# Substitutions in an antibody Fv designed against ribosomal protein uS8

The target is small ribosomal subunit protein uS8 from Candidatus Midichloriaceae.

Target sequence: MSQNHLLSDTIARIKNAQLVKKSYAIVYFSKLIHMVLNLLNKAGYIDSIEKIEQRKGVSMIKVYLKYEGKNDTPVIKEFNVVSKPGKRIFKSYKEINKLYGGLGMVILSTSKGIITDSDAKDIKAGGEVLCNIF

Starting Fv, numbered sequentially along each chain: VH: QVQLQESGPGLVKPSQTLSLSCTVSGGSIPISRYLWSWIRQYPGKGLEWIGYIYGKGTTAYNPSLKSRITISQHTSENQFSLKLNSVTVADTAVYYCARGYVRFPFRWAFDIWGQGTMVTVSS VL: QSVLTQPPSASGSPGQSVTISCTGTSSDVGRSFYVSWYQHHPGKAPKLIISETSKRPSGVPDRFSGSKSGNTASLTVSGLQAEDEAEYYCSSALSFSRLVFGGGTKLTVL

Computed backbone of the complex, before any changes:
Amino acid sequence: MSQNHLLSDTIARIKNAQLVKKSYAIVYFSKLIHMVLNLLNKAGYIDSIEKIEQRKGVSMIKVYLKYEGKNDTPVIKEFNVVSKPGKRIFKSYKEINKLYGGLGMVILSTSKGIITDSDAKDIKAGGEVLCNIF
Amino acid sequence: QVQLQESGPGLVKPSQTLSLSCTVSGGSIPISRYLWSWIRQYPGKGLEWIGYIYGKGTTAYNPSLKSRITISQHTSENQFSLKLNSVTVADTAVYYCARGYVRFPFRWAFDIWGQGTMVTVSS
Amino acid sequence: QSVLTQPPSASGSPGQSVTISCTGTSSDVGRSFYVSWYQHHPGKAPKLIISETSKRPSGVPDRFSGSKSGNTASLTVSGLQAEDEAEYYCSSALSFSRLVFGGGTKLTVL
């Protein structure tokens, strides 16, 4: 299964958990997914993550979700896959469009690792546009 | 240097609409990069965020005031405005406009503020 | 009801250090708690003195510093001077539509 299949599954699991207002989502572990979730944590979209072993040889990540206000509205408003197995999207650092002028975040896979649009512009690195989040 | 200046009436009667403008001067700053914001301070109390306008008219409002707020941009005049409907004495405050910027999601700051304008709501 | 709790007052003598706290009182601030700090002298515009919890804008003296531990951010003013007497507010963006200010702290220089 490609990394973009795992990312799509992760995004779907997080969105589904938010719809029913769970305190966390369980997603499959991969190095890519772990790095993406760390960026979400640093940006404040999620509370924390925890690598767990669901059973012997099966690694998962417990993603603690963040809600706001008395109505428990999810902090994550939009979370979309950009690059898909059937249509990969690559951009130079000059071509990266900020999501809502910087209110959101675009996540890229670059030669320097999995980084944000802001980091990509700072180090002048382009790469594959994985997802965006708002 | 970018500067912000509030303008509008200092006295508004209860039940009327408070209308304020903020003029941006001191350069050709793209409105689409910043959160053009309104913040108020009650007499003898702290600051309360009212809302902002961004980009081509995307707004966000403090939920406690949302039903009464309209924030608009007037790009040809390099201004943005606040309308607050159905005011009461509780809306008496110093009103500031401010420029917000974002380095990373949820890590924004207001780096430029207007001097503030006192608005009194009374008969 | 303020999500961010500050002490209503703080004081120190010239040359001393004073720390003003800003504590998140709801689950909304979580582990990724970041604040900005504003200095407000009466009759003047508020001034940004700390962003992203600890980052000092150009022109702000290095005797102003910020830090955090857990859900508590701190502003430290070292080498107190008379002009540091002001109101200090913390602020945090909890979401697009939830930007909150602390109640403010009146700093008195004795």

All structures and effects described here are computational predictions, and none has been confirmed by experiment.

## CDR-H3 and the VL loops

The first variant combines VH F104Y with VL R98Q, and predicted binding is reduced relative to the starting design, the initial reference. VH F104 originally lies against target A43, M105 and T116, while VL R98 only grazes target E68 and G69. The variant cannot be placed reliably, and neither substitution can be blamed individually.

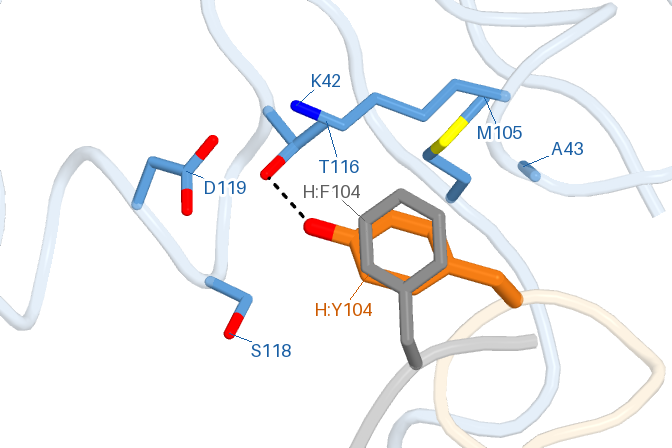
VH F104Y near target A43, M105 and T116, with the old side chain gray, the new one orange and target residues blue. The close-ups each come from a single predicted structure, whose polar contacts are dashed; the text follows the consensus of the predictions, so the two can differ.

VH P105F alone also reduces predicted binding. The proline rests on target Y45 and M105, and no dependable pose emerges with phenylalanine. The site may favor a compact residue, or the loop may need proline's restricted backbone.

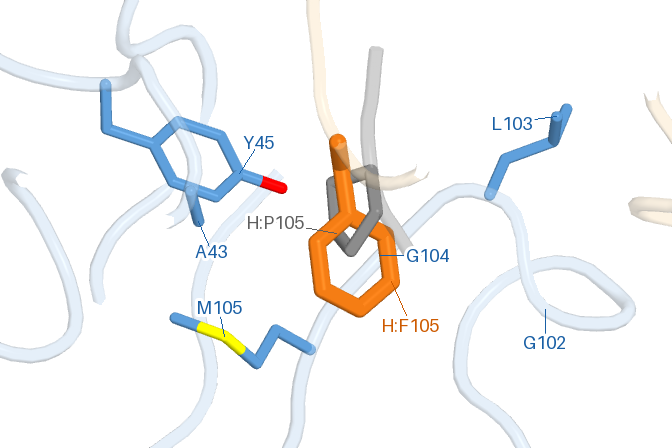
VH P105F beside target Y45, L103 and M105.

With VL L94Y, predicted binding is essentially unchanged, and the reference stays. The leucine brushes target E68, and the tyrosine finds no consistent partner, suggesting a peripheral position. Elsewhere, VH P105 gains contact with target G104, while VL S32 loses its hydrogen bond to the backbone of target N41.

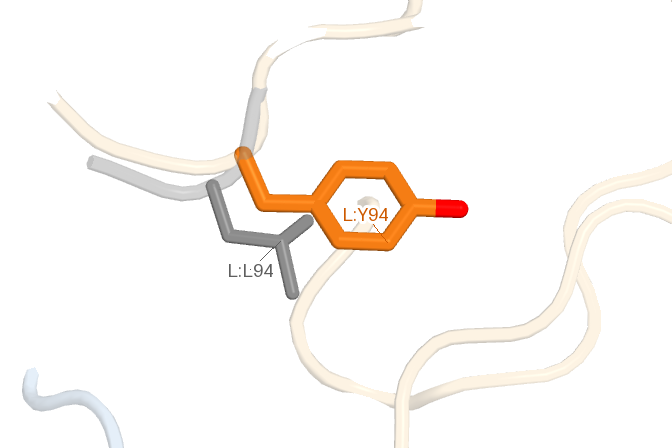
VL L94Y, with no target residue near enough to show.

Introducing VL S32F, F96I and R98P together reduces predicted binding. They remove the hydroxyl that bonds to target N41, the ring lying against target K77, L103 and F134, and a marginal arginine contact, respectively. Proline could also distort CDR-L3, but the modelled pose is too uncertain to distinguish these explanations.

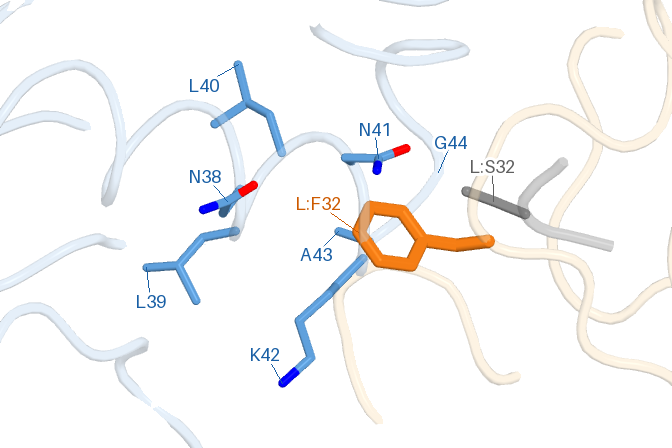
VL S32F near target N41 and K42, with the variant superimposed on the earlier design's pose.

Predicted binding is likewise reduced by VH P105S with VL G30R. VL G30 originally makes only glancing contact with target D47, and the variant's placement is unresolved. A second setback on replacing VH P105 fits a role for its ring against target Y45 and M105, although the arginine may contribute.

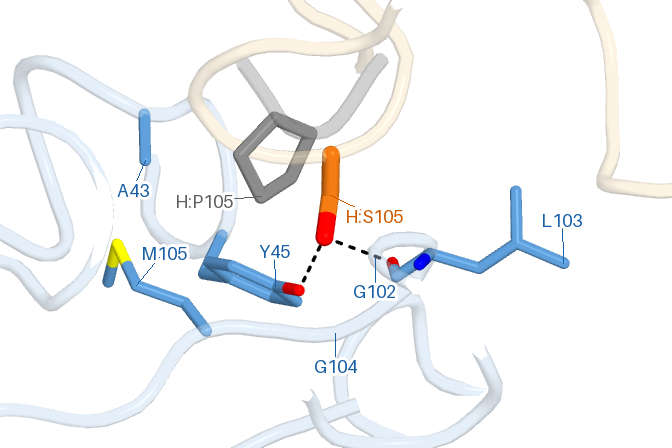
VH P105S beside target Y45, G104 and M105.

Pairing VH R103H with VL F96R improves predicted binding, and this variant becomes the reference. At VH 103, either residue just reaches target S118. VL R96 keeps the phenylalanine's contact with target F134 and adds hydrogen bonds to the backbones of target V75 and F134, while VH P105 gains contact with target L103 and G104. Arginine can lie against a nonpolar surface while donating hydrogen bonds to backbone oxygens, which may outweigh the nearby positive charge of target K77. The contacts point toward VL F96R, but neither substitution is tested alone.

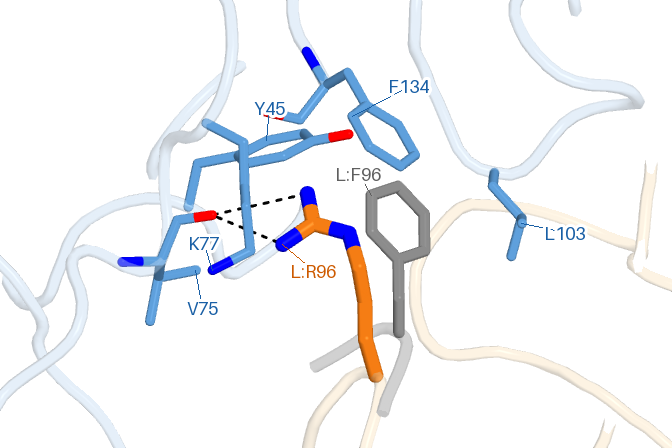
VL F96R among target V75, K77, L103 and F134.

VH F104G leaves predicted binding about the same and is not adopted at this step. Packing against target A43, M105, T116 and S118 gives way to a faint contact with target G102. VH P105 also loses target G104, and VL R96 its hydrogen bond to target F134. Despite its extensive contacts, the phenyl ring apparently brings little net benefit.

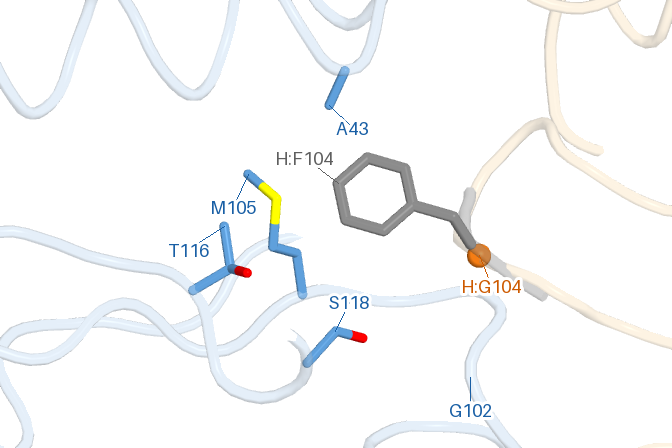
VH F104G near target A43, G102, M105 and T116.

The conservative substitution VL R31K has no appreciable effect on predicted binding, so the reference is retained. Arginine skims target N41, D47 and S48, and lysine only N41. Preserving the charge at such a lightly engaged position plausibly disturbs little.

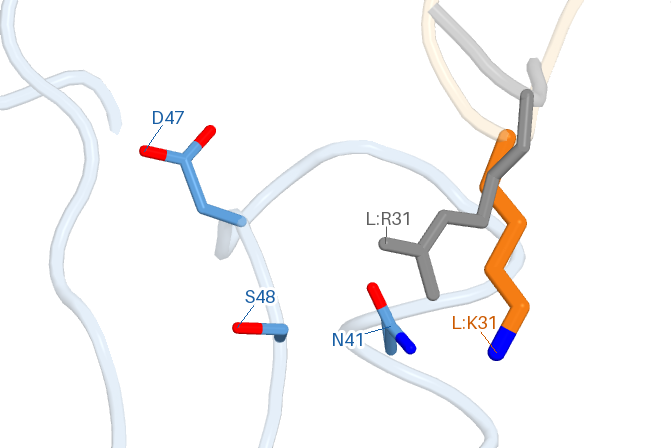
VL R31K near target N41, D47 and S48.

## The VH loops and target residues 100–103

A variant carrying VH I29E, S32D and F104G shows improved predicted binding and becomes the reference. VH G104 now forms a main-chain hydrogen bond with target G102. VH Y52 takes over from VH Y54 against target L103, and VH V102 meets target G101, while VH P105 and F106 lose contact with target G104 and Y45, respectively. Because VH F104G alone is neutral, the gain seems to require at least one acidic substitution. Neither acidic residue touches the target consistently, so direct contacts do not explain their role.

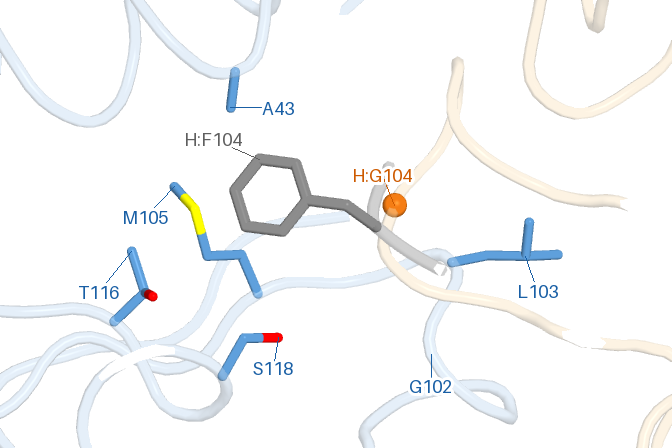
VH F104G beside target G102, L103 and M105.

Combining VH Y52I, VH G104N and VL S95D sharply reduces predicted binding. In the reference, VH Y52 leans on target L103, VH G104 bonds to target G102, and VL S95 lightly contacts target E68. No trustworthy pose is obtained for the variant. Lost aromatic packing, a backbone less able to adapt, and repulsion between VL D95 and target E68 are all possible causes.

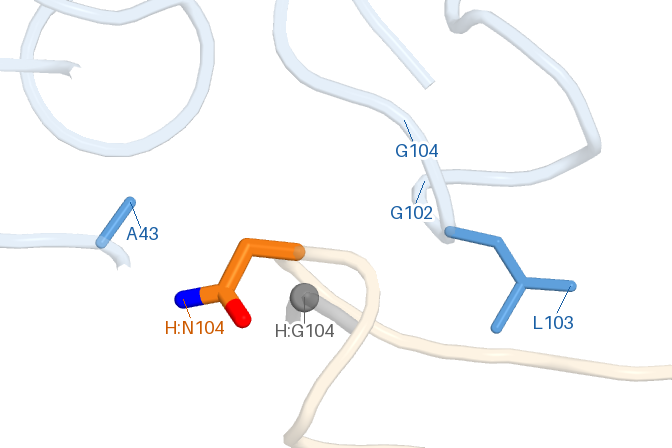
VH G104N near target A43, G102, L103 and G104.

VH V102G on its own greatly improves predicted binding and is carried into the new reference. The valine lies across target G101, G102 and L103, with a backbone hydrogen bond to target K98. Glycine instead bonds main chain to main chain with target L103, and the pose shifts. VH Y34 now meets target G101, VH Y54 exchanges target G101 for F134, and VH P105 reaches target V75. The contact of VH Y52 with target L103 and the bond from VH G104 to target G102 are lost. Removing the branched side chain probably lets CDR-H3 fit more closely against this glycine-rich target loop.

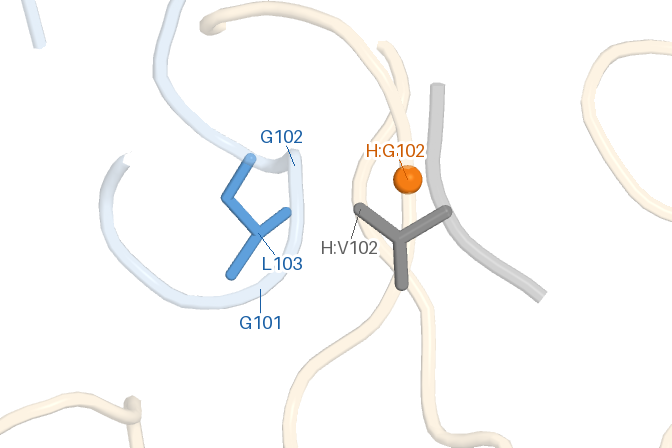
VH V102G alongside target G101, G102 and L103.

## The surface around target Y100 and F134

When VH G55R accompanies VL R96P, predicted binding is greatly reduced. VH G55 scarcely reaches target Y100, whereas arginine lies against it, hydrogen-bonds to it and forms a salt bridge with target E78. VL P96, however, retains only packing with target V75, giving up contacts with target E68, K77 and F134 and all the hydrogen bonds of VL R96. Proline has neither a side-chain donor nor a backbone NH, and these losses likely outweigh the gains in VH, though the two substitutions are not separated.

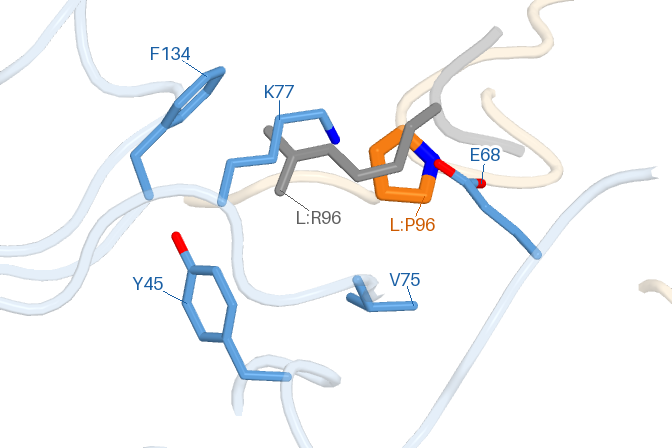
VL R96P among target E68, V75, K77 and F134.

VH D32Y reduces predicted binding against the same reference. Both residues make only marginal contact with target Y100, and VL R96 ceases to pack against target V75. The local contacts do not explain the result, although it is compatible with an indirect benefit from negative charge in CDR-H1.

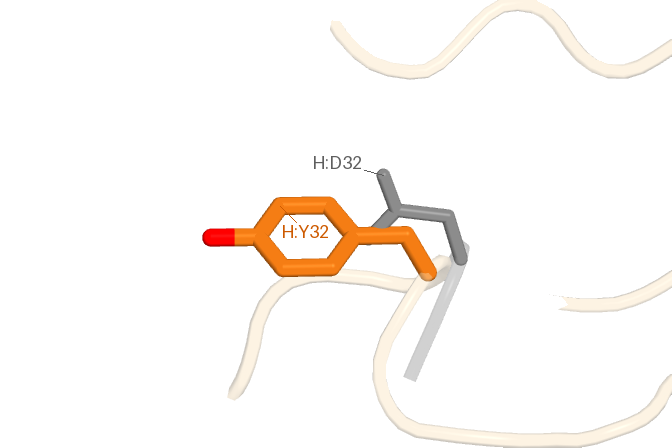
VH D32Y, with no target residue within drawing range.

With VH Y54A and Y101D together, predicted binding falls steeply. VH A54 still contacts target Y100 but no longer reaches target F134, and VH D101 replaces a slight contact with target L103 by a salt bridge to target K98. In the shifted pose, VH Y52, T58 and H103 gain contacts, but VH Y34 leaves target G101, VH P105 leaves target V75, and VL R96 loses its backbone hydrogen bond to target E68. The new contacts appear not to compensate, and either substitution could drive the rearrangement.

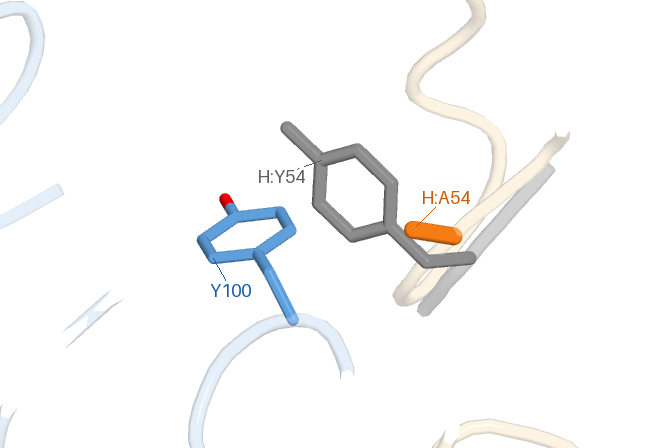
VH Y54A beside target Y100, with the old binder superimposed on the new pose.

## The interface as a whole

The best design is the reference established by VH V102G. It carries VH I29E, S32D, V102G, R103H and F104G with VL F96R. Its interface is modelled with confidence, and its predicted binding is greatly improved over the start.

Best design: VH: QVQLQESGPGLVKPSQTLSLSCTVSGGSEPIDRYLWSWIRQYPGKGLEWIGYIYGKGTTAYNPSLKSRITISQHTSENQFSLKLNSVTVADTAVYYCARGYGHGPFRWAFDIWGQGTMVTVSS VL: QSVLTQPPSASGSPGQSVTISCTGTSSDVGRSFYVSWYQHHPGKAPKLIISETSKRPSGVPDRFSGSKSGNTASLTVSGLQAEDEAEYYCSSALSRSRLVFGGGTKLTVL

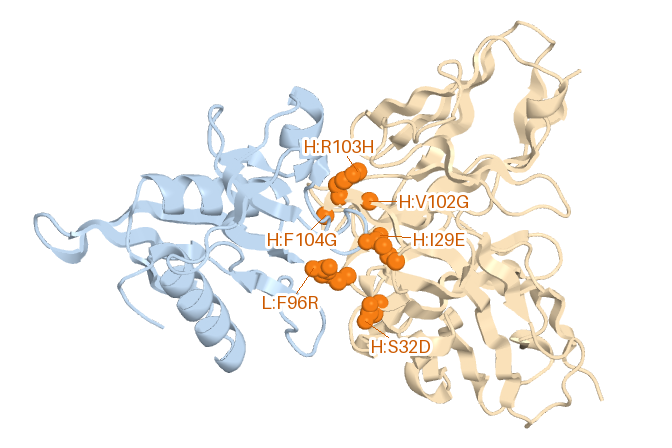
The whole final complex, with the target pale blue, the binder pale orange and side chains that differ from the start as orange spheres.

The predictions favor a CDR-H3 that engages the target through its backbone, with glycines at VH 102 and 104 both hydrogen-bonding to the main chain of target L103. Beside them, the compact VH P105 rests on target G44, Y45 and V75, and the aromatic VH F106 on target V75. Further aromatic and nonpolar packing comes from VH Y34 on target G101, VH L35 on target L103, and VH Y54 across target Y100 and F134. At VL 96 the favored residue is arginine, which lies along target E68, V75, K77 and F134 and hydrogen-bonds to the target backbone. Aspartate is preferred to tyrosine at VH 32, for reasons the contacts leave open.

The predictions argue against replacing VH P105 or restoring valine at VH 102. On the less direct evidence of combined substitutions, they also disfavor proline at VL 96, truncation of VH Y54, and salt bridges gained at the expense of the established packing and backbone hydrogen bonds.